# Mutating a minibinder against a clostridial Se/S carrier-like protein

The target is the putative Se/S carrier protein-like domain-containing protein from Clostridia.

Target sequence: MRKKERKAVITFQNTTSAMAMEKLCKEKGISGRIIPVPRCITAGCGLAWSANPEVRFELENFMEENHIGYDQIYEIEI

Starting binder: SNPEDEEDIKNMGEESLRKNPYPKFKILQDMLRDIEEEMEEEELDEEEERRYRALRRRLKRLGKLLLKKIRRILREES

Computed backbone of the complex, before any changes:
């Protein structure tokens, strides 16, 4: 069993919103990756963004400023 | 699930896709790369690996649906 790490996990309202996150983060060099929604979370379209928890506030502001349709932000070990 | 993806494709703007469809394909390829990198870098357990593989299949299917829509748009443009 692998060692889990604490991550900021963002769920999205739909696949288009997750695609927008991927596009903008890759364009601006913002770290993070698309993953399948972790099992402990039952929300969204099945896609999630996993990122370092230390940038959670910056990511939240980024998504608000760019009108990315995210659902919720979690901080969990995955 | 898959019905959500079909609805997302249906709602994509035809003019944007006609003008330049490549950005949507690039986004999907970047998302697939994220999934592949997680699968290579993390020691996923059996349940996690199934979820990652399922998402990979879903994203590849989304690419096929997108390609089908673009081909239809281009045939109807003349």
């Amino acid at each position: 069993m692998r060692k889990k790490e604490r991550k900021a996990v963002i769920t999205f309202q739909n696949t288009t919103s997750a695609m927008a996150m991927e596009k903008l983060c890759k364009e601006k060099g913002i770290s993070g990756r698309i993953i399948p929604v972790p099992r402990c979370i039952t929300a969204g379209c099945g896609l999630a963004w996993s990122a370092n928890p230390e940038v959670r506030f910056e990511l939240e502001n980024f998504m608000e400023e760019n009108h990315i349709g995210y659902d919720q932000i979690y901080e969990i070990e995955i | 699930s898959n019905p959500e993806d079909e609805e997302d494709i249906k709602n994509m703007g035809e003019e944007s896709l006609r003008k330049n469809p490549y950005p949507k394909f690039k986004i999907l390829q970047d998302m697939l790369r994220d999934i592949e990198e997680e699968m290579e870098e993390e020691e996923l357990d059996e349940e996690e690996e199934r979820r990652y593989r399922a998402l990979r299949r879903r994203l590849k299917r989304l690419g096929k649906l997108l390609l089908k829509k673009i081909r239809r748009i281009l045939r109807e443009e003349s």

All structures and binding effects described here are computed predictions, not measurements.

## Round 1: Asp34Ala and Glu48Gln

Binder Asp34 pairs with target Lys26, touches Arg33 and hydrogen-bonds to the Ile34 backbone, close to the like-charged Glu22. Binder Glu48 pairs with target Arg2. Should Asp34Ala with Glu48Gln be avoided?

Prediction: Yes, binding drops, so the starting design remains the reference, the best so far. The binder shifts: Ala34 only grazes target Ile34, and Gln48 hydrogen-bonds to target Arg39. Losing either salt bridge could be responsible.

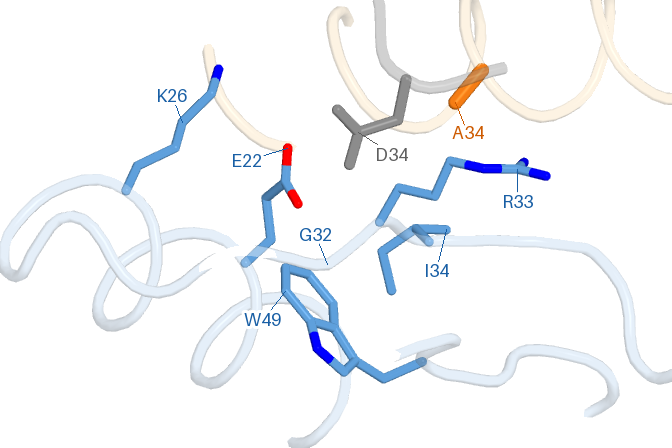
Asp34Ala, with the old side chain gray, the new one orange, and target residues including Glu22, Lys26, Arg33 and Ile34 blue. The close-ups each come from a single predicted structure, whose polar contacts are dashed; some don't hold up in repeat predictions, and the text doesn't count them.

## Round 2: Glu47Asp and Tyr52Ile

Binder Glu47 forms a salt bridge with target Arg39, and Tyr52 rests on target Ile35 and Pro36. True or false: Glu47Asp with Tyr52Ile strengthens binding.

Prediction: False; binding is essentially unchanged, and the reference stays. Asp47 keeps the bridge and Ile52 still meets target Pro36, suggesting that a shorter acid and a smaller hydrophobic residue suffice.

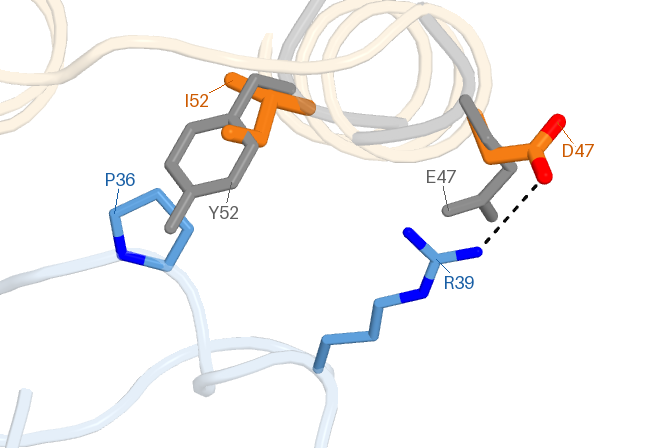
Tyr52Ile and Glu47Asp beside target Pro36 and Arg39, with the old binder overlaid on the new pose.

## Round 3: Arg51Glu and Arg58Gln

Binder Arg51 lies against target Pro36 and Pro38 and hydrogen-bonds to the Val37 backbone. Binder Arg58 hydrogen-bonds to target Thr15 and the Cys45 backbone. Does Arg51Glu with Arg58Gln weaken or strengthen binding?

Prediction: It weakens binding greatly and is dropped. No reliable bound arrangement emerges. The arginines' reach and hydrogen-bond donors probably matter, though this round cannot separate their roles.

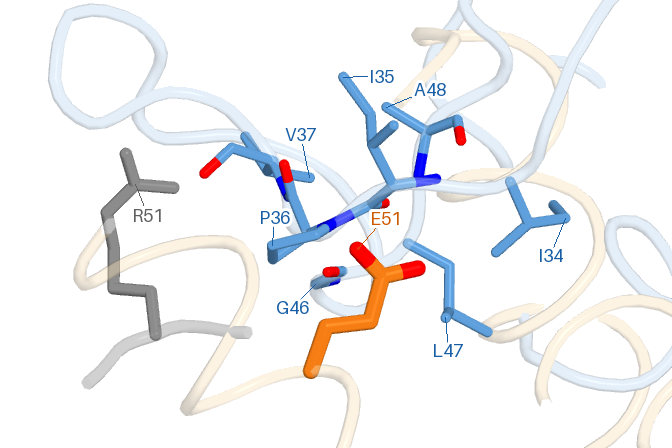
Arg51Glu overlaid on the reference pose, near target Ile35, Pro36, Val37 and Leu47.

## Round 4: Pro23Asp

Pro23, in the binder's third helix, has no lasting contact with the target. Would the binder bind better or worse after Pro23Asp?

Prediction: Better, and this becomes the reference. Asp23 forms a salt bridge with target Lys23, the likely source of the gain. Elsewhere, binder Glu48 picks up target Lys4, while binder Glu42 loses its bridge to target Arg2.

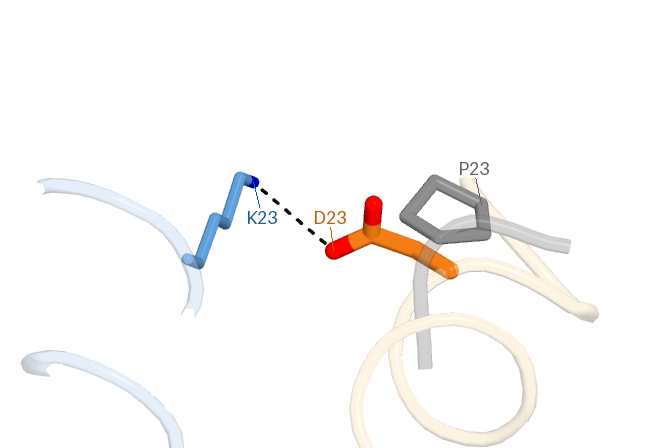
Pro23Asp beside target Lys23.

## Round 5: Asp30Glu and Glu41Lys

Binder Asp30 sits against target Glu22 despite their like charges, and Glu41 brushes target Arg33. Is binding impaired by Asp30Glu with Glu41Lys?

Prediction: No, it is preserved, but neither mutation is kept. Glu30 remains near target Glu22, and Lys41 finds no stable partner. Presumably the repulsion persists and the lost contact contributes little.

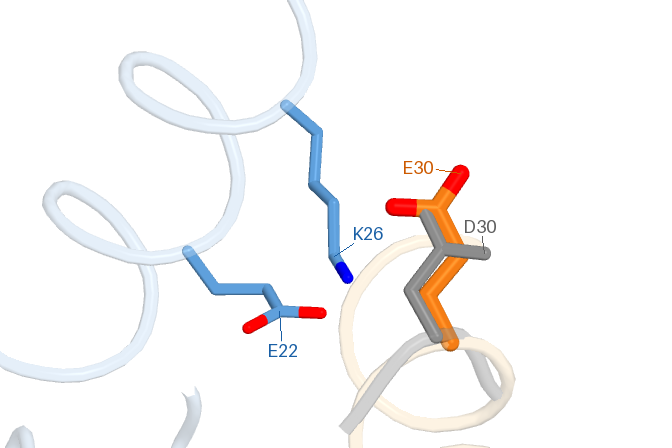
Asp30Glu with target Glu22 and Lys26.

## Round 6: Asp34Glu

Binder Asp34 bridges to target Lys26 and touches Arg33, with Glu22 nearby. Should Asp34Glu be avoided?

Prediction: Not necessarily; it is neutral, and Asp34 stays. Glu34 gives up target Arg33 but holds Lys26, which suggests that charge matters more than length here.

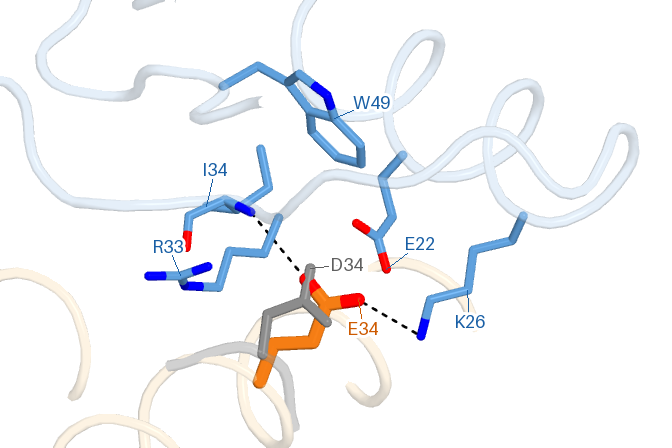
Asp34Glu among target Glu22, Lys26 and Arg33.

## Round 7: Asp23Tyr and Asp34His

The binder's Asp23 and Asp34 pair with target Lys23 and Lys26, respectively. True or false: Asp23Tyr with Asp34His strengthens binding.

Prediction: False; binding gets much weaker, and both aspartates stay. Tyr23 leans on target Lys23 and hydrogen-bonds to Glu27, while His34 hydrogen-bonds to target Glu22. Target Lys26 now pairs with binder Asp30 but lies near the positive binder Arg33. These contacts apparently cannot replace the original salt bridges.

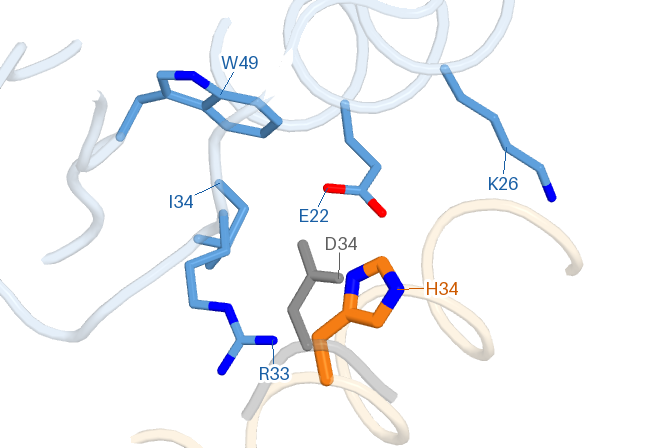
Asp34His among target Glu22, Lys26 and Arg33.

## Round 8: Glu38Thr and Arg72Glu

Binder Glu38 forms a salt bridge with target Arg33, while Arg72, in the binder's fourth helix, has no regular target partner. Does Glu38Thr with Arg72Glu weaken or strengthen binding?

Prediction: It strengthens binding, and both join the reference. Thr38 hydrogen-bonds to target Arg33, binder Glu42 regains target Arg2, and Glu72 stays off the interface. Either threonine's fit or a shift in charge distribution might help; neither mutation is tested alone.

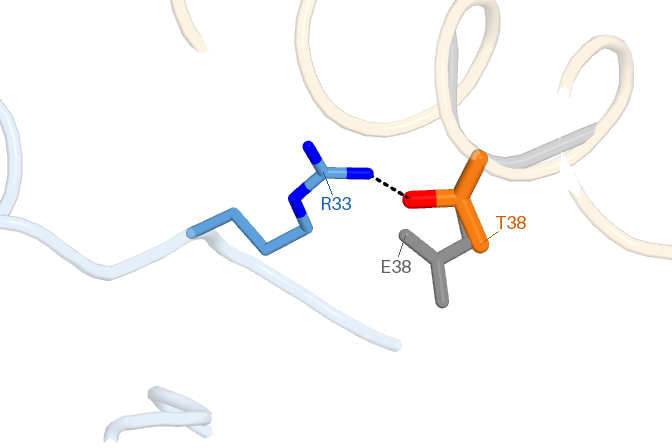
Glu38Thr beside target Arg33.

## Round 9: Met31Tyr and Tyr52Asp

Binder Met31 nestles among target Met19, Glu22, Ile34 and Leu47, and Tyr52 covers target Ile35 and Pro36. Would the binder bind better or worse after Met31Tyr with Tyr52Asp?

Prediction: Far worse, so the pair is discarded. The binder cannot be placed with confidence. A rigid ring may fit poorly where methionine bends, and a charge may be costly against a nonpolar patch.

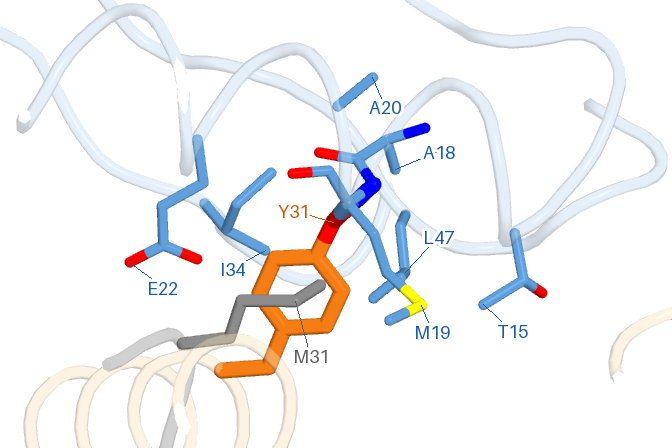
Met31Tyr with target Met19, Glu22, Ile34 and Leu47.

## Round 10: Leu28Ile and Leu65Ala

Binder Leu28 touches target Met19, whereas binder Leu65 makes no consistent target contact. Is binding impaired by Leu28Ile with Leu65Ala?

Prediction: Not at all; it is enhanced, and both are carried forward. Ile28 still touches target Met19 and Ala65 gains no partner, so the contacts do not explain the improvement.

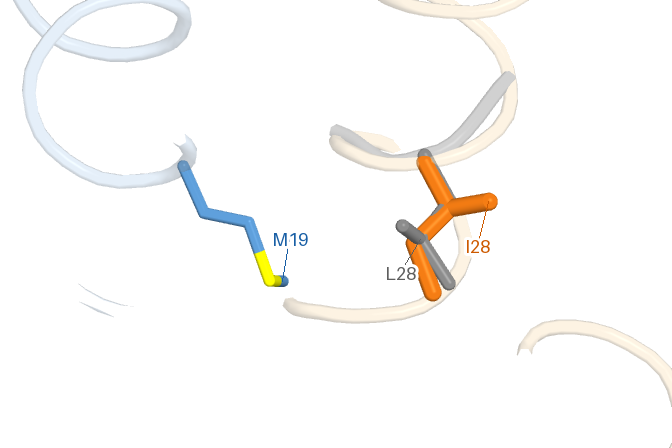
Leu28Ile beside target Met19.

## Round 11: Glu47Phe

In the current reference, binder Glu47 lies against target Arg39 without a salt bridge. Should Glu47Phe be avoided?

Prediction: Not necessarily; binding is similar, and the reference stands. Phe47 lies against the same arginine, so this contact does not seem to need a charge.

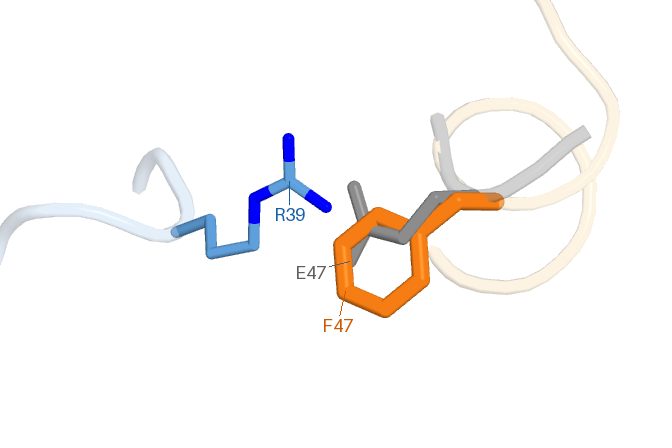
Glu47Phe beside target Arg39.

## Round 12: Asp8Arg and Tyr52Phe

Asp8, in the binder's first helix, hydrogen-bonds to target Thr15, and Tyr52 rests on target Ile35 and Pro36. True or false: Asp8Arg with Tyr52Phe strengthens binding.

Prediction: False; binding gets weaker, and neither is kept. Arg8 loses target Thr15, and binder Met12 leaves target Met19. Since Phe52 preserves the tyrosine's contacts, Asp8Arg is the likelier cause, though it is not isolated.

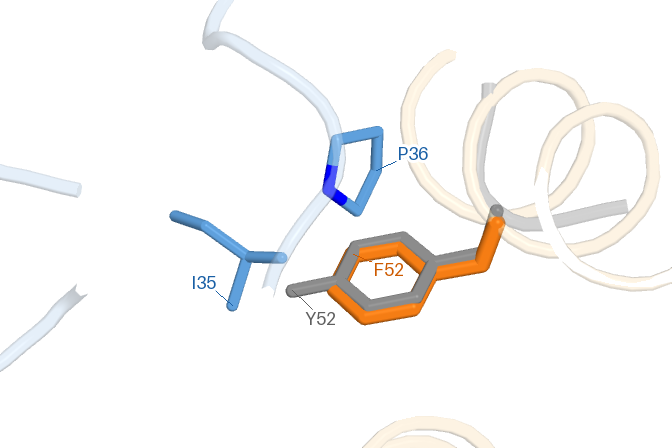
Tyr52Phe with target Ile35 and Pro36.

## Round 13: Glu37Asp and Glu48Asp

Binder Glu37 skims target Arg33, and Glu48 pairs with target Arg2. Does Glu37Asp with Glu48Asp weaken or strengthen binding?

Prediction: Neither; it holds steady, as does the reference. Asp37 remains marginal, while Asp48 switches to target Arg39, joined by binder Asp45 and Glu47. The new bridges may offset the lost one.

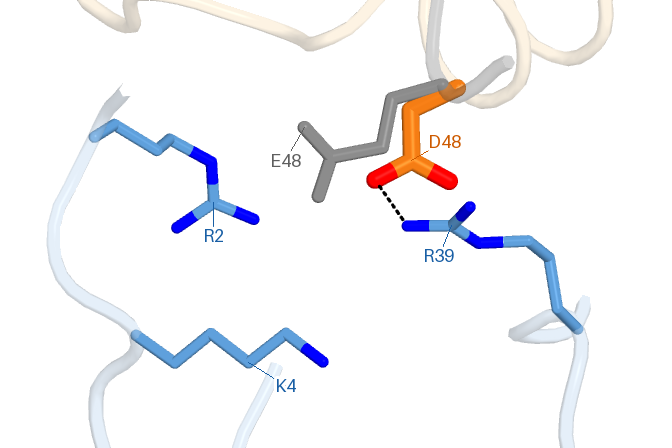
Glu48Asp with target Arg2, Lys4 and Arg39.

## Round 14: Glu37Val and Glu43Asn

Binder Glu37 only just reaches target Arg33, and Glu43, in a binder loop, grazes target Arg2. Would the binder bind better or worse after Glu37Val with Glu43Asn?

Prediction: Neither, it should be similar, and the pair is not adopted. Both new residues keep those faint contacts, suggesting peripheral roles. Binder Arg51 loses its hydrogen bond to target Val37 at no evident cost.

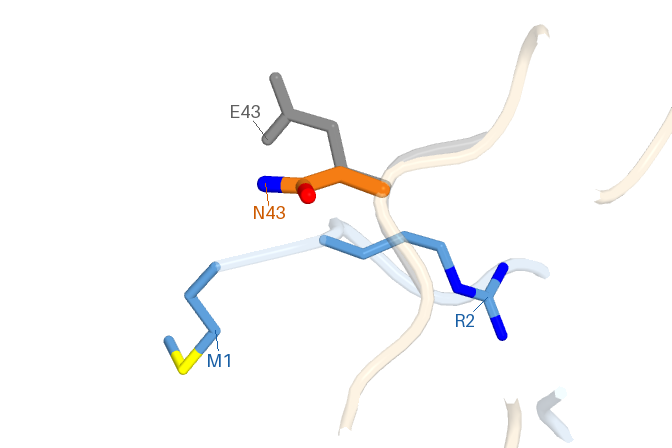
Glu43Asn near target Met1 and Arg2.

## Round 15: Glu41Asn

Binder Glu41 now forms a salt bridge with target Arg33. Is binding impaired by Glu41Asn?

Prediction: No, it is preserved, and the reference is unchanged. Asn41 loses the contact, while the backbone of binder Glu43 gains a hydrogen bond to target Arg2. The bridge appears dispensable or easily compensated.

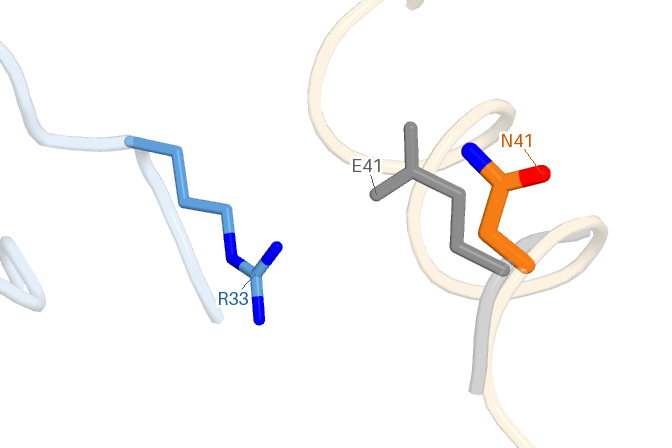
Glu41Asn near target Arg33.

## Round 16: Met31Tyr and Glu43Asp

Binder Met31 sits between target Met19, Glu22, Ile34 and Leu47, and Glu43 brushes target Arg2. Should Met31Tyr with Glu43Asp be avoided?

Prediction: Yes, binding drops, and both are set aside. Tyr31 hydrogen-bonds to the backbone of target Ala18 and Met19 but loses Leu47, and binder Ile27, Asp30 and Asp34 also lose packing. Asp43 stays marginal, so the likelier cause is the ring disturbing its neighbors, consistent with round 9.

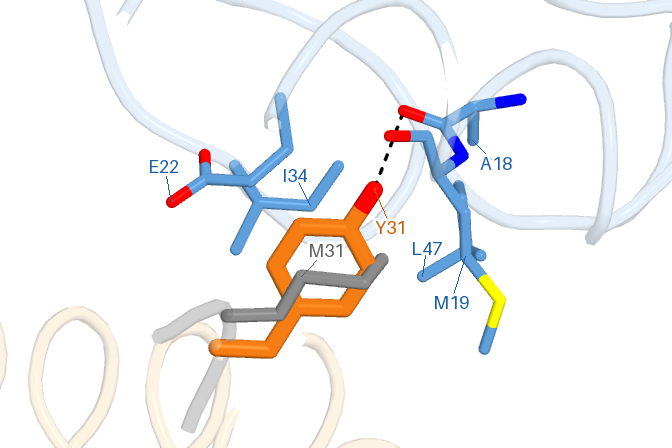
Met31Tyr among target Ala18, Met19, Glu22, Ile34 and Leu47.

## Round 17: Arg58His

Binder Arg58 hydrogen-bonds to target Thr15 and the Cys45 backbone. True or false: Arg58His strengthens binding.

Prediction: False; binding gets weaker, and Arg58 stays. His58 makes no lasting target contact, probably because it is too short to reach the arginine's partners.

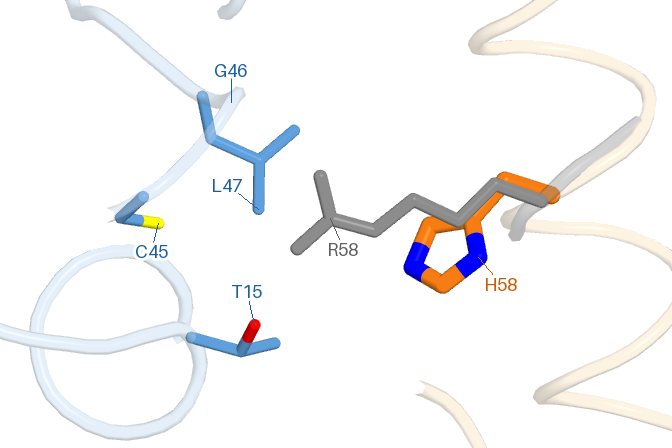
Arg58His with target Thr15, Cys45, Gly46 and Leu47.

## What this target wants from a binder

The best design comes from round 10 and carries Pro23Asp, Leu28Ile, Glu38Thr, Leu65Ala and Arg72Glu. It is predicted to bind far better than the start, with a confidently modelled interface.

Final binder: SNPEDEEDIKNMGEESLRKNPYDKFKIIQDMLRDIEETMEEEELDEEEERRYRALRRRLKRLGKALLKKIREILREES

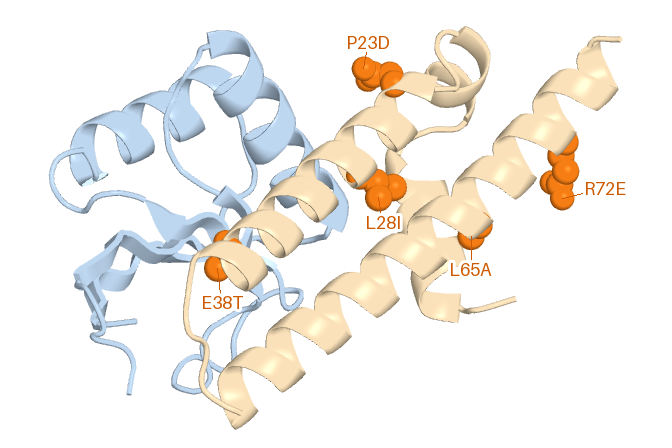
The final complex, with the target pale blue, the binder pale orange and the mutated side chains as orange spheres.

The predictions favor a hydrophobic center: flexible binder Met31 among target Met19, Ile34 and Leu47, binder Ile27 and Ile28 against target Met19, and binder Tyr52 and Leu55 over target Pro36. Isoleucine is also tolerated at 52.

Around it, they favor acids at binder positions 23 and 34 for target Lys23 and Lys26, a long Arg58 reaching target Thr15 and Cys45, and probably binder Asp8 and Arg51. The binder's Thr38 with Glu72, and Ile28 with Ala65, are supported only as pairs. Its positions 37, 41, 43 and 47 tolerate changes.

They disfavor histidine at binder position 58 and, judging from paired mutations, tyrosine at 31, aspartate at 52, charge reversal at 8 or 51, and removal of the acids that face the target's Lys23 and Lys26.